A nanobody against a lipid transfer family protein from Andropogoneae

The target is a bifunctional inhibitor/plant lipid transfer protein/seed storage helical domain-containing protein from Andropogoneae.

Target sequence: MMYTKVILRLMAFSLVFSMLVTHQACGEEDCYEDKEAVKSRCKKSINIVGNFVEPTAKCCEKVRASNMACICRKITAKEQLLVLSVVKLVQVARKCGNPVAAGSKCGIWTIPPAVGAQA

Starting nanobody, numbered sequentially along its chain: QVQLQESGGGSVQAGGSLTLSCAASGYSISKYYMGWFRQAPGKENEGVAAIDPSGSESTYADSVKGRFTISRDNAKDTVYLRMNSLKPEDTAIYYCASLYIDESLGTLKIYWGQGTQVTVSS

Co-folded model of the target and the binder:
């Protein structure tokens, strides 16, 4: 009885883990909805024109719930050129507590490395 | 010194056409994405059209798709926006922009032109 329940839980965990790994491997599909939501909720903060505007609570809520590295990889040339600033998007991610790693790409932009930390 | 200068703006009646030009000086545009943006009174700036460095791919805002055509002539360092079937809603200051990436610093800069007024009367 106890072994059967433990085995079933381990098998369920393994299936959930496989789905999570498969989901992460297909995360590009999932982050499309998150990308569109971030674009909408954070519009004022990531607008390609004008000064940086601090992200709202609604913007940060979505950013913290999103895979921002995946979103960065899915930024199209159209979006980067007409809709949003990838520089501001990365700043929003940092300010919301879900930063994108230095040295990775966001759209066509390479995020500056954190080499200055050696100071 | 990098500069972008728009020309070709003016007043037209609804249904009319205009072609905007954007001449770059101080650099070659052949390596850069180029775009057109506009700002109508009381509204935020919006992206209108953009074109990749080779001129092989272009993209448009939904509001202008099928009416506007972006093109580039890298030999002349000039970008164009052909605007057909103009509507009063297209009235705005139109800005040319170039997207510059400094790979050594990892920075992304947008160079803005001076703007040219387009007015479409009904």
């Amino acid at each position: 009885m106890m072994y059967t329940k433990v085995i079933l839980r381990l098998m369920a965990f393994s299936l959930v883990f496989s789905m999570l790994v498969t989901h992460q491997a297909c995360g590009e599909e999932d982050c499309y909805e998150d990308k569109e939501a971030v674009k909408s909720r954070c519009k004022k903060s990531i607008n390609i024109v004008g000064n940086f505007v601090e992200p709202t609570a609604k913007c940060c809520e979505k950013v913290r719930a999103s895979n921002m590295a995946c979103i960065c990889r899915k930024i199209t040339a159209k979006e980067q050129l007409l809709v949003l600033s990838v520089v501001k998007l990365v700043q929003v991610a940092r300010k919301c507590g879900n930063p994108v790693a230095a040295g990775s790409k966001c759209g066509i932009w390479t995020i500056p490395p954190a080499v200055g930390a050696q100071a | 010194q990098v500069q972008l200068q728009e020309s070709g703006g003016g007043s037209v009646q609804a249904g009319g056409s205009l072609t905007l030009s954007c001449a770059a000086s101080g650099y070659s545009i052949s390596k850069y994405y180029m775009g057109w943006f506009r700002q109508a009174p009381g509204k935020e700036n919006e992206g209108v059209a953009a074109i990749d460095p080779s001129g092989s791919e272009s993209t448009y805002a939904d509001s202008v798709k099928g009416r506007f055509t972006i093109s580039r002539d890298n030999a002349k360092d000039t970008v164009y926006l052909r605007m057909n079937s103009l509507k009063p809603e297209d009235t705005a200051i139109y800005y040319c922009a170039s997207l510059y990436i400094d790979e050594s610093l990892g920075t992304l800069k947008i160079y803005w032109g001076q703007g040219t007024q387009v007015t479409v009367s009904s």

Every structure and outcome here comes from computational prediction, and none has been measured.

The first variant, A50T/L108V, changes the binder's A50 in CDR2, which rests on target L81 and L82, and its L108 in CDR3, which lies against target V87 and W109. Predicted binding is weaker than for the starting design, which is kept. No reliable pose emerges, and the effects of the two branched replacements cannot be separated.

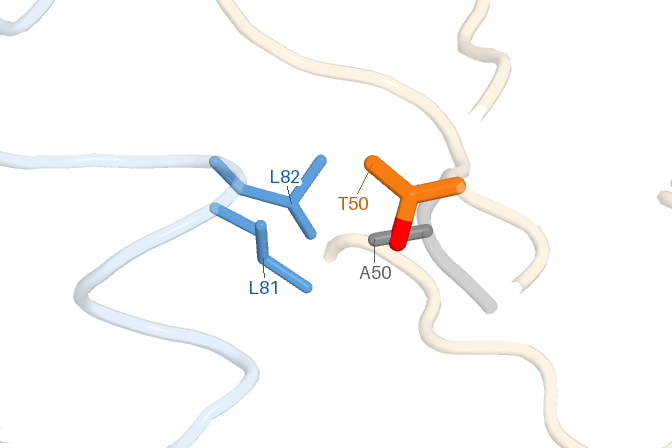
A50T beside target L81 and L82, with the old side chain gray, the new one orange and target residues blue. The close-ups each come from a single predicted structure, whose polar contacts are dashed; a bond that most other predictions lack is treated as absent in the text.

Y33L/T59D/I101L/T107Y spans all three CDRs. Binder Y33 touches target L81 and I108, T59 meets target K78 and L82, I101 meets target I108, and T107 grazes target W109. The variant is predicted to underperform the starting design. Its placement is uncertain, so there is no evidence that the new aspartate pairs with target K78.

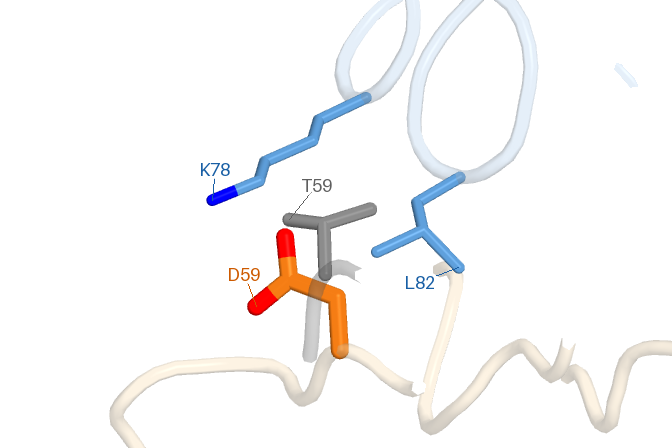
T59D beside target K78 and L82.

I101F/G106L enlarges two CDR3 residues: I101, against target I108, and G106, which makes a backbone hydrogen bond to target W109. The modelled interface binds better, and this becomes the best design so far. F101 now lies on target W109 and L106 on target P112. Elsewhere, binder F37 gains target V49 and binder D62 forms a salt bridge with target K78, while binder A50 loses target L82. Added nonpolar contact may explain the gain, though neither change can be credited alone.

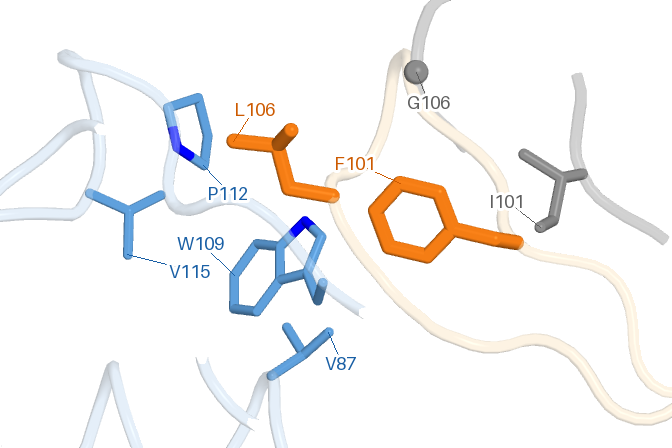
G106L and I101F near target V87, W109, P112 and V115, with the old binder laid onto the new pose.

A50L/T59N alters CDR2, where A50 touches target L81 and T59 touches target K78, L81 and L82. Predicted binding falls far below that of the best design so far. The complex cannot be modelled with confidence, but leucine may need more room than the alanine site offers.

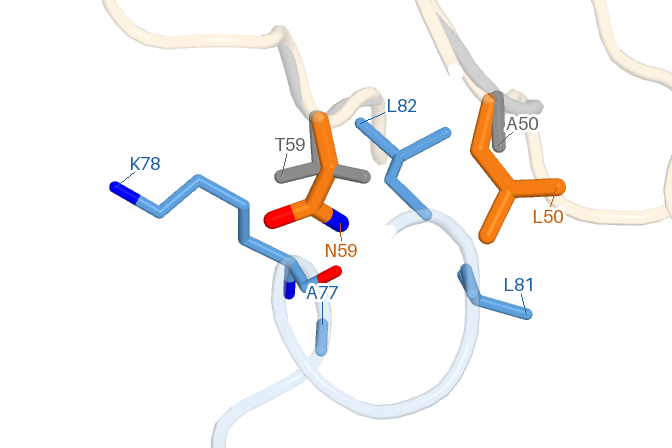
T59N and A50L laid onto the earlier pose, near target K78, L81 and L82.

Y33P/T59D replaces the CDR1 tyrosine on target L81 and the CDR2 threonine on target K78, L81 and L82. The pair is expected to underperform the best design so far by a wide margin. No dependable pose results. Proline removes the aromatic ring and constrains the backbone, which could be costly, but the aspartate may also contribute.

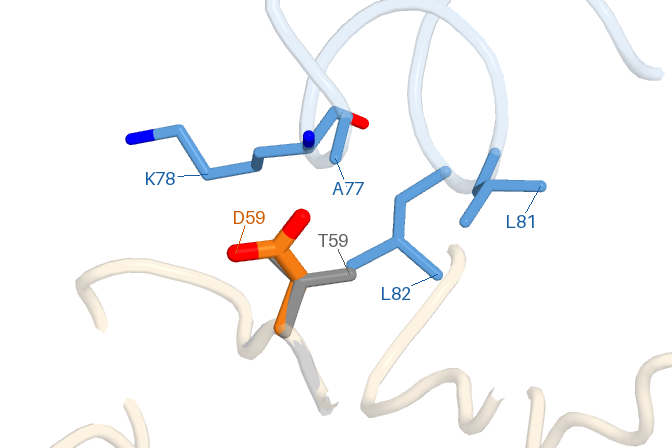
T59D laid onto the earlier pose, near target K78, L81 and L82.

L108S puts a small polar residue in CDR3 where leucine only brushes target V87. The interface is predicted to bind far better, and the change is carried forward. The serine has no stable target contact. However, binder Y100 now meets target L81 and hydrogen bonds to the backbone of target Q80 and V86, while binder F101 leaves target W109. The benefit appears indirect: shedding a bulky, little-used side chain may let the loop settle differently.

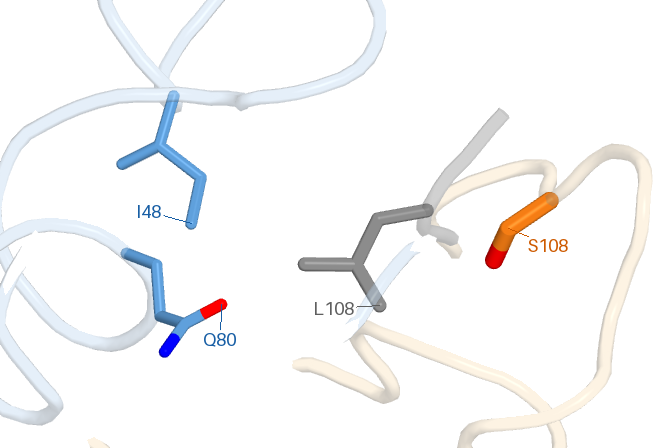
L108S shown with target I48 and Q80.

In Y33L/Y100R/E103Q/L105F, binder Y33 starts against target L81 and I108, and Y100 against target Q80, L81, V86 and I108. Binder E103 has no lasting partner, and L105 makes a backbone hydrogen bond to target W109. Computed binding is much weaker than for the best design so far. The pose is unresolved, though losing both tyrosines and bringing a charge to a largely nonpolar patch are plausible causes.

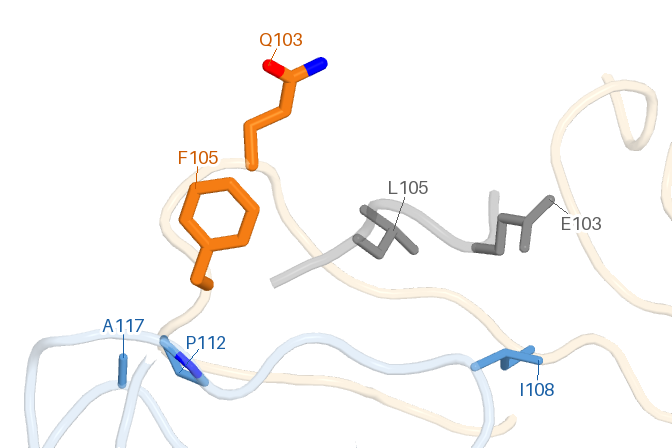
L105F and E103Q laid onto the earlier pose, near target I108, P112 and A117.

Y33F removes just the hydroxyl from the CDR1 ring that lies on target L81 and I108. The variant is predicted to fall well short of the best design so far. Phenylalanine keeps those contacts, but the binder shifts. Its G47 loses a backbone hydrogen bond with target L82, and its Y100 loses both the bond to target Q80 and the contact with target L81. In this setting, the cost seems to arise away from the changed residue.

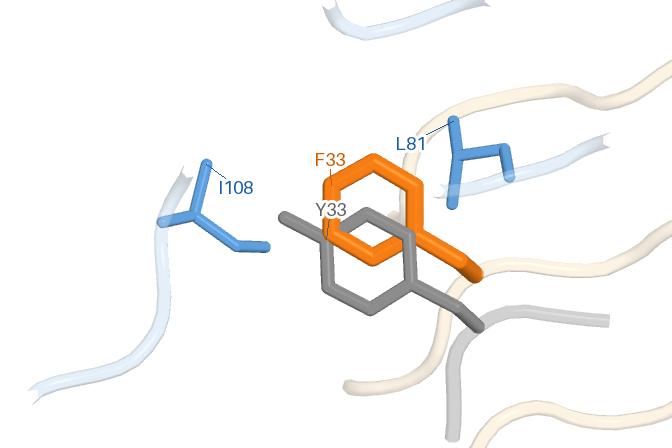
Y33F beside target L81 and I108.

Y100T shortens the CDR3 residue that bonds to the backbone of target Q80 and V86 and covers target L81, V86 and I108. The modelled interface binds worse than that of the best design so far. Threonine holds no consistent contact, and binder L105 loses its bond to target W109. Binder F101 moves onto target L81 and I108, perhaps partly compensating for a side chain too short to reach.

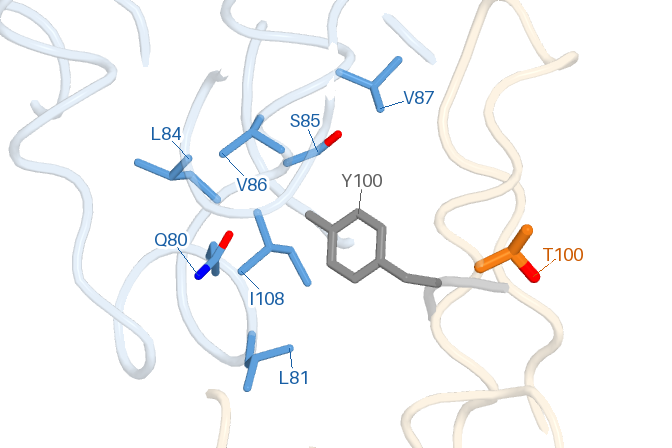
Y100T near target Q80, L81, V86 and I108.

Y33Q/A50S changes two binder residues that flank target L81, with Y33 also touching target I108. Predicted binding is far weaker than for the best design so far. There is no trustworthy pose, but these polar replacements probably make poor partners for a leucine.

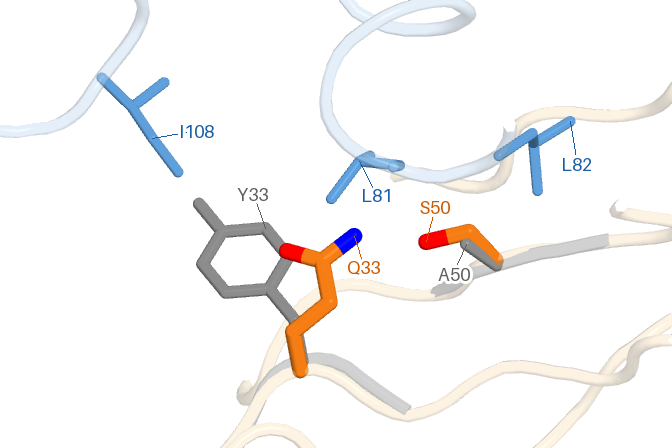
Y33Q and A50S laid onto the earlier pose, near target L81, L82 and I108.

L105S changes the CDR3 residue whose backbone bonds to target W109. It is predicted to roughly match the best design so far and is not kept. Serine only skims target W109, T110 and P112, which suggests that neither the leucine nor that bond is essential.

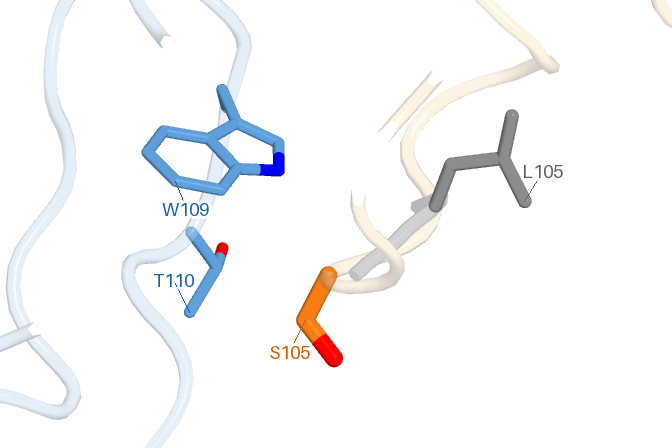
L105S beside target W109 and T110.

A50Y places a large ring where the CDR2 alanine meets target L81. The interface is computed to bind far worse than that of the best design so far. The binder finds no convincing placement. Because this change is made alone, it supports the idea that position 50 has little spare room.

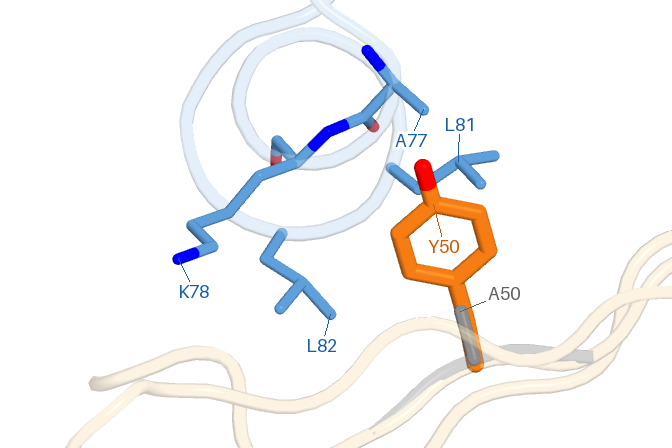
A50Y laid onto the earlier pose, near target A77, K78, L81 and L82.

Y33G/I110M removes the CDR1 side chain on target L81 and I108 and replaces the CDR3 isoleucine on target I48. Expected binding is much weaker than for the best design so far. The geometry is uncertain. Glycine may leave the target patch uncovered, though methionine could share the blame.

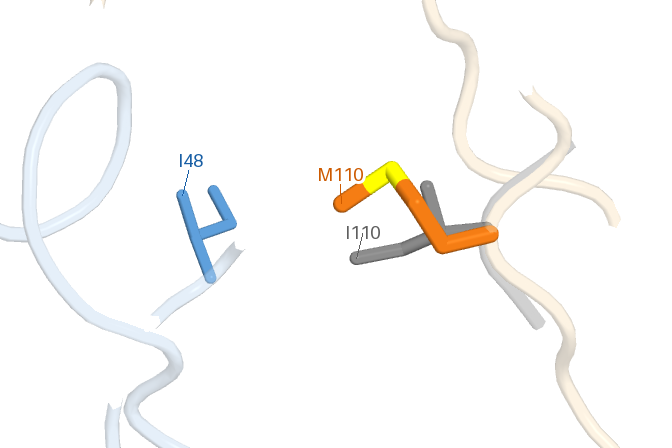
I110M laid onto the earlier pose, beside target I48.

Y33F/L99T/Y100I/F101P combines the earlier CDR1 change with three in CDR3. Binder Y33 touches target L81 and I108, L99 touches target I48 and L81, Y100 engages target Q80, L81, V86 and I108, and F101 has no regular partner. The set is predicted to outperform the best design so far by a wide margin, and all four changes are carried forward.

F33 retains target L81 and I108, and T99 retains target I48. I100 fits against target Q80, V86, I108 and W109, and binder P101 and S108 also meet that tryptophan. Binder E103 gains a salt bridge with target K105, binder Y95 replaces N45 on target V49, and binder L105 loses its backbone bond. The reshaped loop seems to trade hydrogen bonds for nonpolar packing. Y33F may be tolerated now because the Y100 contacts it disturbed are no longer needed.

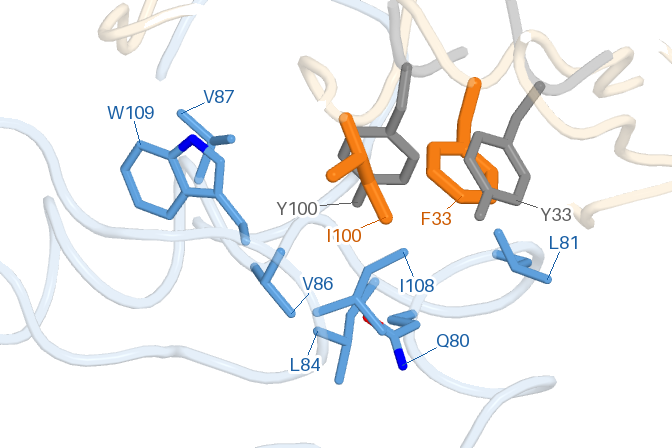
Y100I and Y33F near target Q80, L81, V86, I108 and W109.

F33H/A50E/T107S/S108A alters binder F33, on target L81 and I108, and A50, on target L81. Binder T107 has a backbone hydrogen bond to target W109, which binder S108 also touches. The predicted interface binds far worse than that of the best design so far. No clear pose is available, but a larger, charged residue beside target L81 is one likely problem.

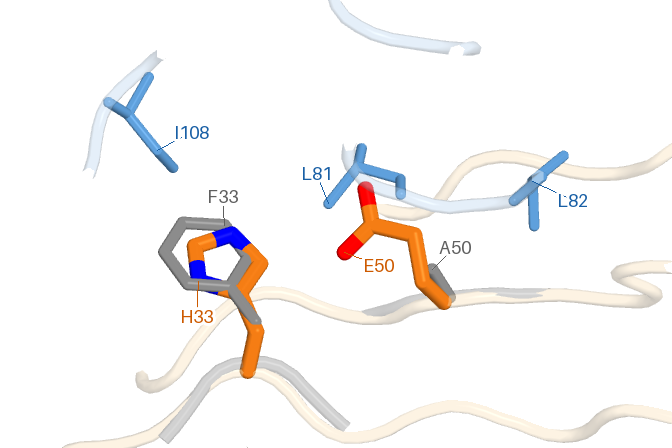
F33H and A50E laid onto the earlier pose, near target L81, L82 and I108.

S108G removes the CDR3 side chain resting on target W109. Modelled binding is far weaker than for the best design so far. Glycine makes only glancing contact with target V87, Q91, W109, P112 and V115, and binder T59 loses target K78. Serine's advantage over leucine evidently does not extend to the smallest residue, perhaps because glycine loosens the loop and offers less surface.

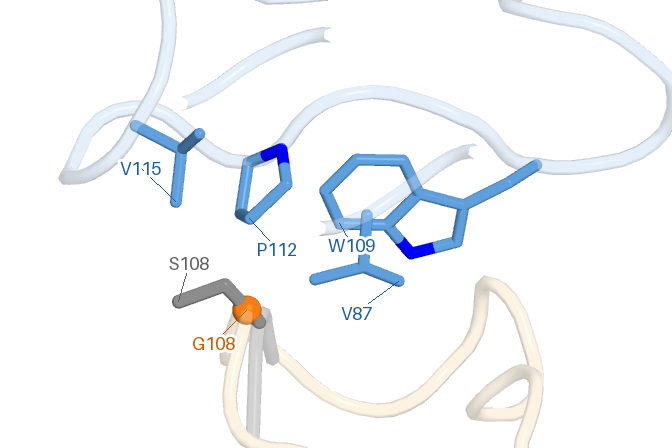
S108G near target V87, W109, P112 and V115.

A50K/L106I/S108N/I110D changes binder A50 on target L81, L106 at the edge of target P112, S108 on target W109, and I110, now on target V87 and K88. The variant is predicted to underperform the best design so far severely. Without a reliable pose the cause stays open, although both new charges replace nonpolar side chains in the interface.

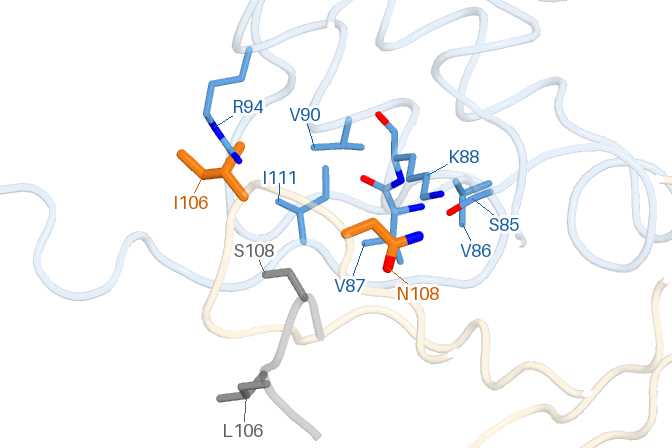
S108N and L106I laid onto the earlier pose, near target S85, V86, V87 and K88.

The best design overall is the starting nanobody with Y33F/L99T/Y100I/I101P/G106L/L108S. It is predicted to bind far better than the start, with a confidently modelled interface.

Final sequence: QVQLQESGGGSVQAGGSLTLSCAASGYSISKYFMGWFRQAPGKENEGVAAIDPSGSESTYADSVKGRFTISRDNAKDTVYLRMNSLKPEDTAIYYCASTIPDESLLTSKIYWGQGTQVTVSS

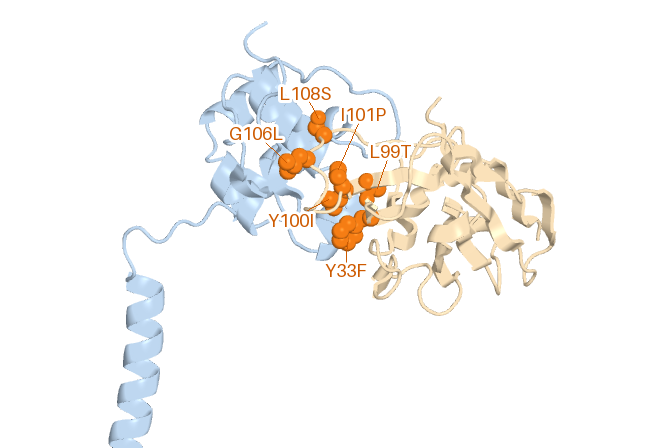
The final complex, with the target pale blue, the binder pale orange and side chains that differ from the start as orange spheres.

The predictions favor a binder that covers this target's nonpolar surface with closely fitting side chains. Around target L81 and I108, that means an aromatic ring at binder position 33, with alanine at 50 beside the leucine. Around target V86 and W109, they favor binder I100 and P101, introduced together with F33 and T99, along with serine at 108 and a backbone bond from T107. Binder I110 covers target V87 and K88.

The framework also takes part, although it is never varied. Binder F37, Y95 and W112 surround target V49, and binder G47 bonds to the backbone of target L82. Acidic binder residues E44, D62 and E103 pair with target K43, K78 and K105, respectively.

The predictions disfavor bulk at binder position 50, threonine at 100, and leucine or glycine at 108. Polar or charged residues at 50, loss of the tyrosine or phenylalanine at 33, and replacement of T59 also fare poorly, though only ever tested alongside other changes. Position 33 is best chosen together with CDR3, since phenylalanine is predicted to harm binding with one loop sequence yet belongs to the best design with another.